The chemical problem at this site on mitochondrial glutaredoxin-2 from Endopterygota is one of mixed character. Hydrophobic side chains on helices and strands lie among charged and amide groups, so a binder must cover the former while leaving the latter with partners or water. The binder here is a 119-residue nanobody.

Target sequence: MSSKKLDLVKKLIESDFVVIFSKTFCPHCNVTKNIFEDIDQNFTAIELDRRKDCEEIQKVLKRITGARTVPRVFVNGVFIGGASDVKELYENGDLLKYLNNYNRT

Starting nanobody: QVQLQESGGGLVQAGGSLRLSCAASGILLSEAGAAWYRQTPGKQRERIAIIMVAGVTTYVDSVKGRFTISRDDAKNTMYLQMNSLIPEDTAVYYCNLVLVARPRIDVFWGRGTQVTVSS

This is the structural model for those sequences.
Amino acid sequence: MSSKKLDLVKKLIESDFVVIFSKTFCPHCNVTKNIFEDIDQNFTAIELDRRKDCEEIQKVLKRITGARTVPRVFVNGVFIGGASDVKELYENGDLLKYLNNYNRT
Amino acid sequence: QVQLQESGGGLVQAGGSLRLSCAASGILLSEAGAAWYRQTPGKQRERIAIIMVAGVTTYVDSVKGRFTISRDDAKNTMYLQMNSLIPEDTAVYYCNLVLVARPRIDVFWGRGTQVTVSS
Repeated sequence: MSSKKLDLVKKLIESDFVVIFSKTFCPHCNVTKNIFEDIDQNFTAIELDRRKDCEEIQKVLKRITGARTVPRVFVNGVFIGGASDVKELYENGDLLKYLNNYNRT
Repeated sequence: QVQLQESGGGLVQAGGSLRLSCAASGILLSEAGAAWYRQTPGKQRERIAIIMVAGVTTYVDSVKGRFTISRDDAKNTMYLQMNSLIPEDTAVYYCNLVLVARPRIDVFWGRGTQVTVSS
């Protein structure tokens, strides 16, 4: 695993307040995007299936999040989970509560 | 009850060093994302360094190479080593913990410690 790809992933995580590592055809990724759209939260999606370095990025995501699966969701540099985690946080109100710590809108 | 206690701030000459500490009780640092923020009057707090649960660190460009975030799990304490300080580093520094413990996200803040860098 190259340090250059770790540095790239760090920069991608920092590129927006909400960053979703995603694949364009993934239903779980689309559900996750819809959750953020539903609460009017802008996000950047990194569509791994459209990148030549997809496999390398997924290896880095496994190292830093514990899984290589998509989606991998970061808010303000903090990994908050995959699709099921984000759905659960959305449904119980904790996602909005957490986002509001940062005076978003 | 979670408590965060910052220490190590103070007055230092430009070019000097300080080490900030954030001692935590009621929460294990090894289970939380940890960060240092700083704030100058009239501005929003800015996050300057993160240490993720997995131990991976990130820094904003203005402190990269000069500041180092670290964690001592045995002491349940997070640190910020600040080297080559410049007057622009003058701010109140806050520790921040984010615990992602499904189905909850909890956010905790310290009360802050002042760092003043004189020229």

Numbering is sequential along each chain and follows no antibody scheme. All structures and outcomes are computational predictions of the interface, and none is measured.

At the start, the binder's CDR2 lies against target L6, K10, E14, I64 and G77. Its framework residues Y37 and R47 hydrogen-bond to target N76, and its CDR3 covers target V78, I80, L89 and Y98. Each candidate is compared with the reference, the best design up to that point.

## Candidate 1

The mutations are V to Y at position 56 and T to I at position 58, and predicted binding improves greatly relative to the starting design. In CDR2, Y56 keeps target L6, gives up K10 and reaches M1, R63 and I64. I58 loses threonine's hydrogen bond to target E14 but packs against K10, I13 and E14, while binder M52 meets target I64. Broader nonpolar coverage may explain the gain, although neither mutation is isolated. This candidate becomes the reference.

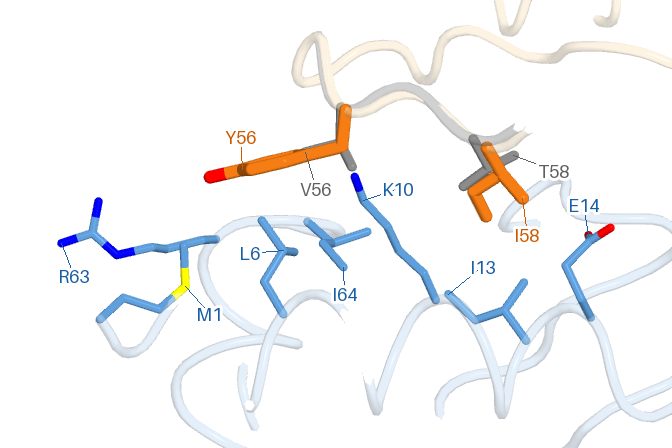
V to Y at position 56 and T to I at position 58 near target L6, K10, I13, E14 and I64, with old side chains gray, new ones orange and target residues blue. Each close-up shows one of several predicted models, with close polar atoms joined by dashes; the description keeps to bonds found in a majority of the models.

## Candidate 2

For this binder, I to Y at position 50 with I to Y at position 105 is predicted to hinder binding severely. In the reference, I50 rests on target G77 and V78, while I105 in CDR3 contacts I80, L89 and Y98 and bonds to D94 through its backbone. The candidate has no reliable pose, so crowding by either ring is only a conjecture.

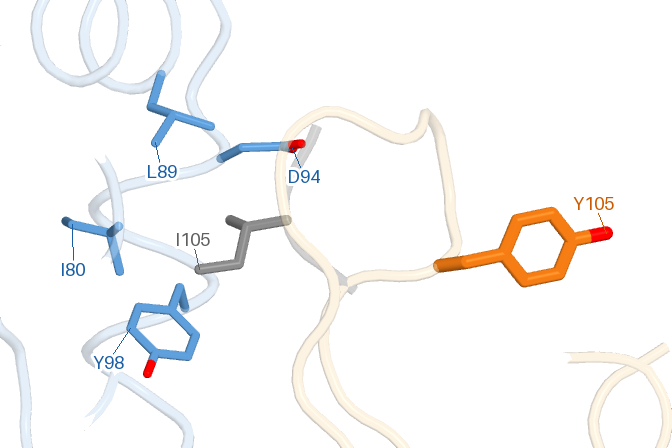
I to Y at position 105, laid onto the reference pose near target I80, L89, D94 and Y98.

## Candidate 3

Mutating V to Y at position 98 and I to V at position 105 leaves a much weaker predicted binder. Binder V98 ordinarily packs against target V78 and Y98, the latter shared with I105. Enlarging one side chain while shortening the other could spoil that fit, but the model cannot place the candidate with confidence.

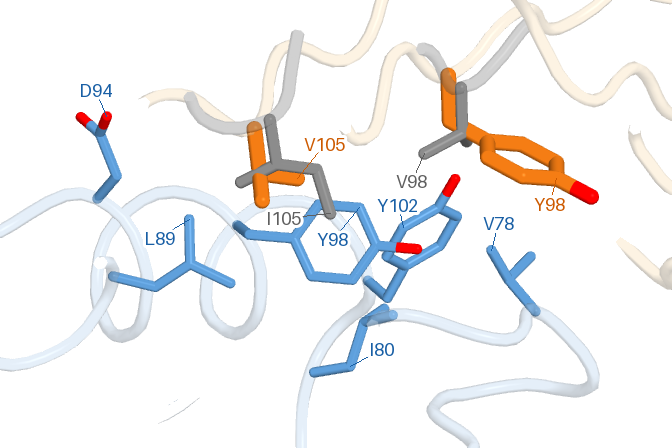
I to V at position 105 and V to Y at position 98 near target V78, I80, L89 and Y98.

## Candidate 4

With I to V at position 50 and R to K at position 104, predicted binding weakens sharply. The shorter V50 loses target V78 and only grazes G77. Binder R104 sits near the like-charged target K97, whereas K104 brushes L89 and D94. Binder R47 gains packing against target N76. Lost coverage at position 50 is a plausible cause.

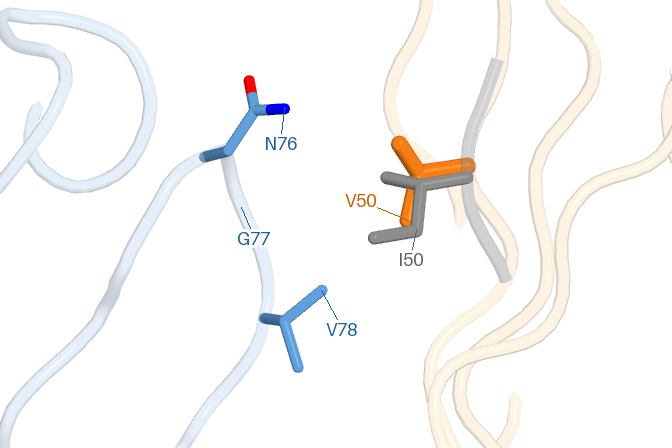
I to V at position 50 near target N76, G77 and V78.

## Candidate 5

Combining V to M at position 98 with V to W at position 107 is expected to hinder binding greatly. Both CDR3 valines contact target Y98 in the reference, with V98 also on V78 and V107 on N101. The larger replacements may not fit, but no dependable pose is available to show this.

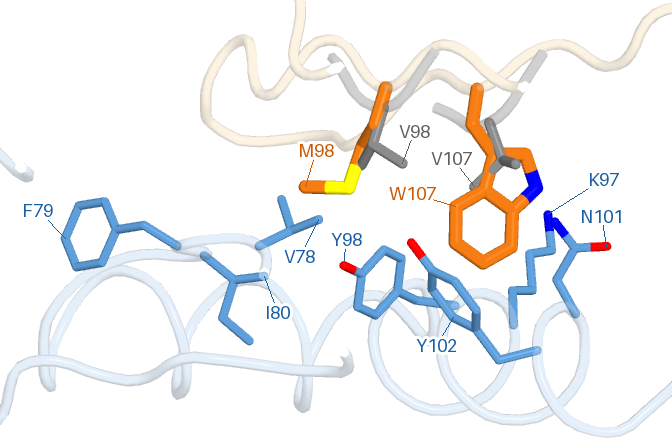
V to W at position 107 and V to M at position 98 near target V78, Y98, N101 and Y102.

## Candidate 6

Mutating I to V at position 58 and I to A at position 105 leaves a far weaker binder in the model. Both mutations remove carbon from packed positions, one facing target K10, I13 and E14, the other I80, L89 and Y98. Reduced burial may be responsible, though the pose is too uncertain to assign new contacts.

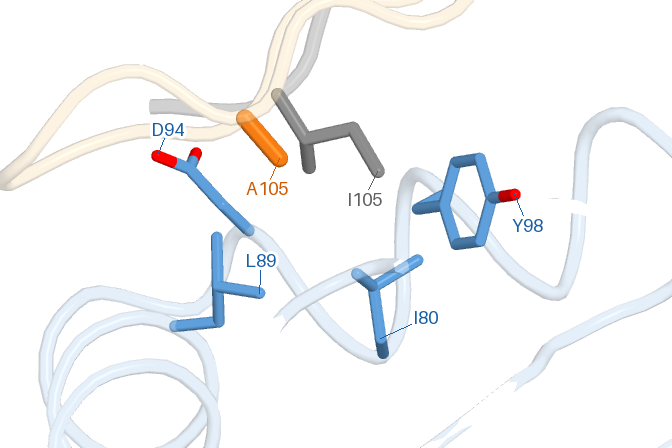
I to A at position 105 near target I80, L89, D94 and Y98.

## Candidate 7

The mutations are I to N at position 58 and R to W at position 102, and computed binding falls steeply. Asparagine puts a polar amide where isoleucine covers target I13. Tryptophan cannot reproduce the salt bridges from binder R102 to target D85 and E88. Without a trustworthy pose, the cause remains open.

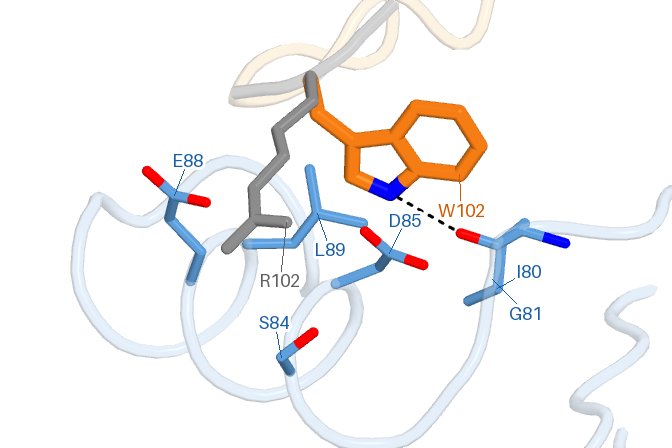
R to W at position 102 near target D85, E88 and L89.

## Candidate 8

For this binder, Y to V at position 56 with P to G at position 103 is predicted to help binding. The restored V56 returns to target L6 and K10. G103 gives up proline's packing on target E88 but keeps the backbone hydrogen bond to N92, and binder R102 loses its salt bridge to D85. These contacts do not explain the gain, although glycine may let CDR3 settle more comfortably. This candidate becomes the reference, differing from the start only by I58 and G103.

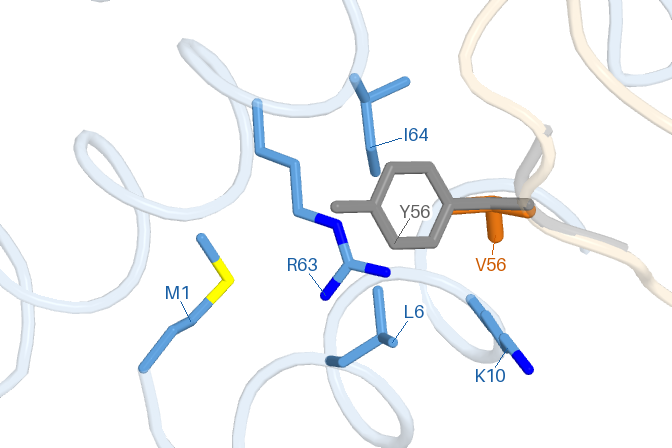
Y to V at position 56 near target M1, L6, K10, R63 and I64.

## Candidate 9

Mutating I to F at position 58 and V to T at position 100 leaves a much weaker predicted binder. F58 still contacts target K10, I13 and E14, and T100 in CDR3 still contacts I80, so the partners offer no explanation. The ring may fit poorly, or threonine's hydroxyl may be costly to bury against isoleucine.

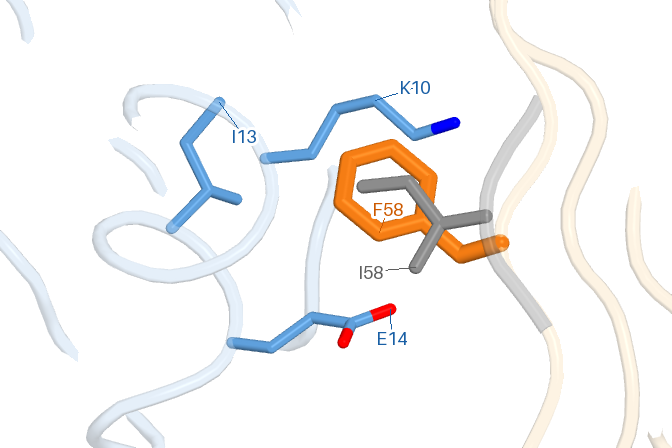
I to F at position 58 near target K10, I13 and E14.

## Candidate 10

With I to T at position 58 and R to G at position 102, predicted binding weakens. T58 regains the hydrogen bond to target E14 but loses I13. Position 102 only skims target E88 before and after, and binder Y37 gains contact with target Y102. Nonpolar coverage at 58 may be worth more than the hydrogen bond, though the glycine could also contribute.

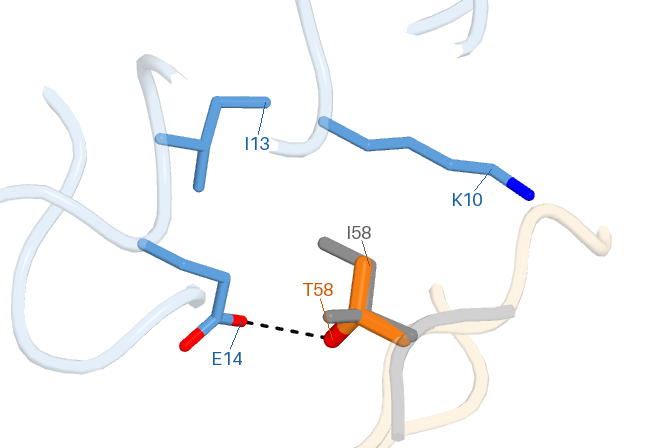
I to T at position 58 near target K10, I13 and E14.

## Candidate 11

The pairing of R to K at position 102 and G to A at position 103 is roughly binding-neutral in the model. K102 touches target E88 as lightly as arginine does, A103 keeps the backbone bond to N92, and binder V56 adds contact with target I64. A main-chain bond can plausibly survive such a small side-chain addition. The reference stays.

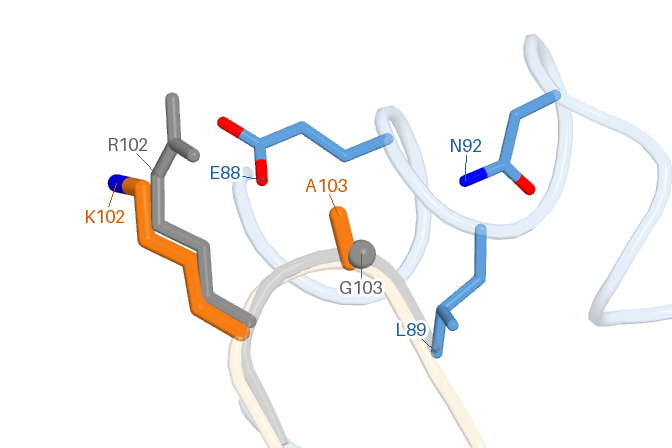
G to A at position 103 and R to K at position 102 near target E88, L89 and N92.

## Candidate 12

Mutating V to F at position 98 and R to K at position 102 leaves a far weaker computed binder. F98 retains target V78 but loses target Y98. New packing of binder K102, Y37 and V56 on target E88, Y102 and I64, respectively, does not compensate. Because candidate 11 tolerates K102, the phenylalanine is the likelier cause.

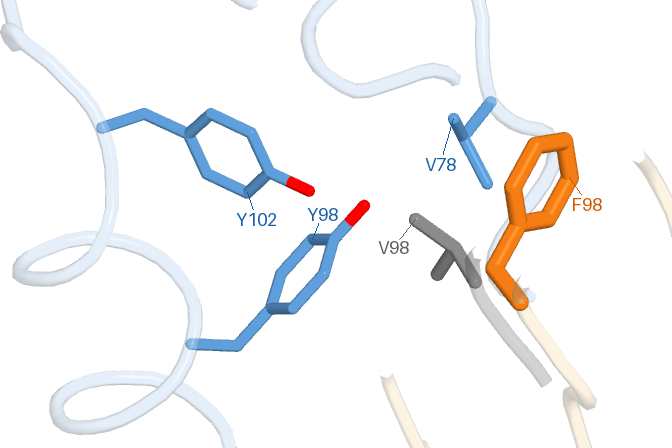
V to F at position 98 near target V78, Y98 and Y102.

## Candidate 13

The mutations are I to L at position 50 and R to H at position 102, and predicted binding is essentially unchanged. L50 covers target G77 as I50 does, while H102 loses arginine's marginal contact with E88. Leucine matches isoleucine in size, which may be what position 50 requires, given the losses in candidates carrying valine or tyrosine. Neither mutation is retained.

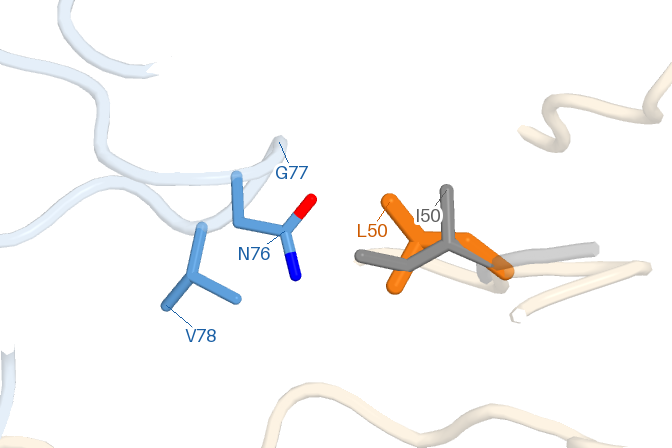
I to L at position 50 near target N76, G77 and V78.

## Candidate 14

For this binder, T to R at position 57 with R to K at position 104 is expected to be about neutral. Position 57 bonds to target K10 through its backbone with either side chain, and position 104 only brushes L89 and D94. Tolerance of K104 here points toward V50 as the liability in candidate 4, although the references differ. The reference stays.

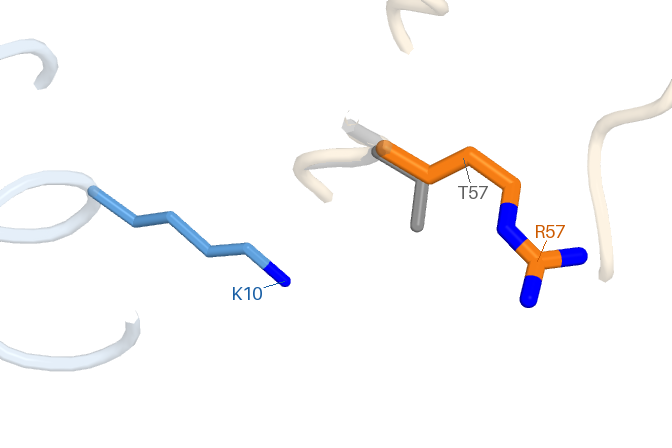
T to R at position 57 near target K10.

## Candidate 15

Mutating I to L at position 58 and V to P at position 100 leaves a weaker predicted binder. L58 keeps target K10 but loses I13 and E14, suggesting that branching matters as well as size. P100 leaves target I80 and only grazes F79. Binder R47 also loses a hydrogen bond to target N76, while V56 gains I64. Either mutation could account for the decline.

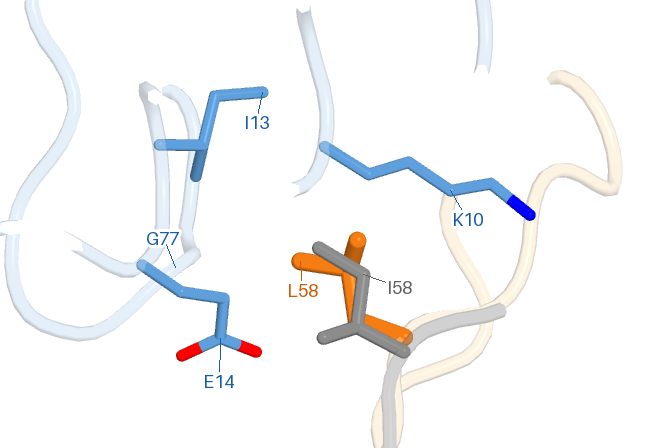
I to L at position 58 near target K10, I13, E14 and G77.

## Candidate 16

With V to M at position 98 and G to F at position 103, modelled binding weakens greatly. Methionine replaces the compact valine on target V78 and Y98, and phenylalanine adds bulk where the backbone meets N92. No reliable pose emerges, as with M98 in candidate 5, but neither candidate isolates it.

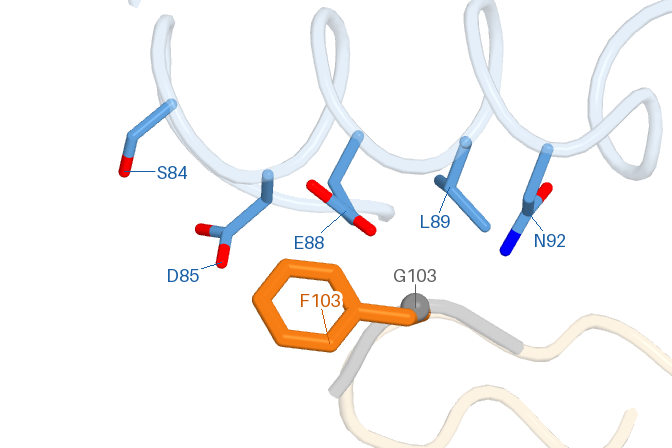
G to F at position 103 near target D85, E88, L89 and N92.

## Candidate 17

Combining I to R at position 58 with V to Y at position 98 is predicted to hinder binding severely. Arginine brings positive charge to a position facing target K10 and I13, and tyrosine adds bulk beside target V78 and Y98. Both are plausible liabilities, but the pose is too uncertain to separate them.

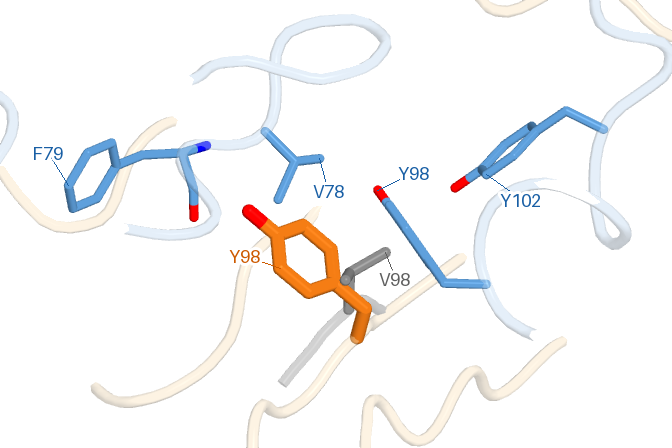
V to Y at position 98, laid onto the reference pose near target V78, F79, Y98 and Y102.

## Candidate 18

Mutating L to V at position 29 and G to A at position 33 leaves a stronger predicted binder. Neither CDR1 position has a persistent target contact in the reference, and V29 still has none. The new methyl of A33 packs against target V78, plausibly filling a small gap, although an indirect effect of V29 cannot be excluded. This candidate becomes the reference.

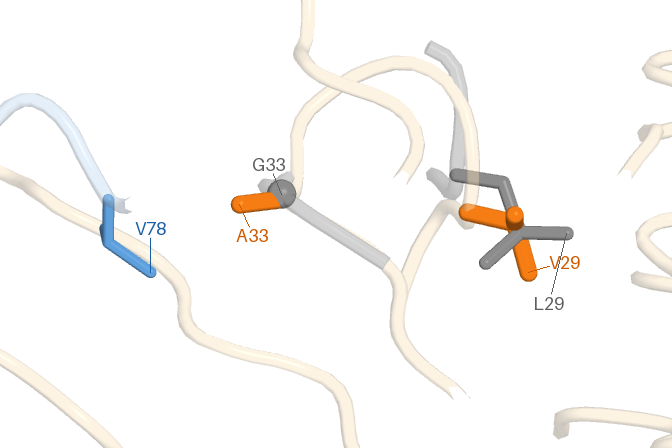
G to A at position 33 and L to V at position 29, with target V78.

## What the predictions favor

Candidate 18 is the best design overall, with a confidently modelled interface and far better predicted binding than the start. It carries V29, A33, I58 and G103.

Final nanobody: QVQLQESGGGLVQAGGSLRLSCAASGILVSEAAAAWYRQTPGKQRERIAIIMVAGVTIYVDSVKGRFTISRDDAKNTMYLQMNSLIPEDTAVYYCNLVLVARGRIDVFWGRGTQVTVSS

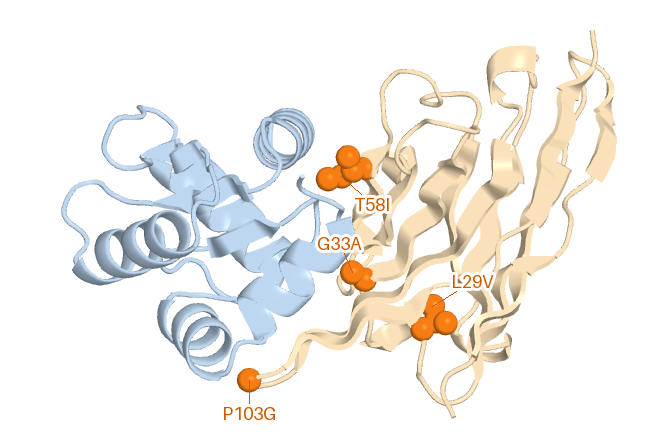
The final complex, with the target pale blue, the binder pale orange and side chains that differ from the start as orange spheres.

The predictions favor compact aliphatic side chains over target V78, I80, L89 and Y98: alanine at binder position 33, valine at 98, 100 and 107, and isoleucine at 105. In CDR2, they favor isoleucine at 58 against target K10 and E14, and isoleucine or leucine at 50 over G77. Binder V56 covers target L6 and K10, while M52 and A54 cover I64.

Polar anchoring comes from binder Y37 and R47 at target N76, from the salt bridge between R47 and target E14, and from backbone bonds at positions 57, 103 and 105 to target K10, N92 and D94. Positions 57, 102 and 104 accept some substitutions, and 103 suits glycine or alanine.

The predictions argue against larger residues at 98, replacing isoleucine at 58 or 105, and aromatic bulk at 50, 103 or 107. Because every candidate pairs two mutations, these preferences remain inferences, best supported at 58, 98 and 105, where the losses recur.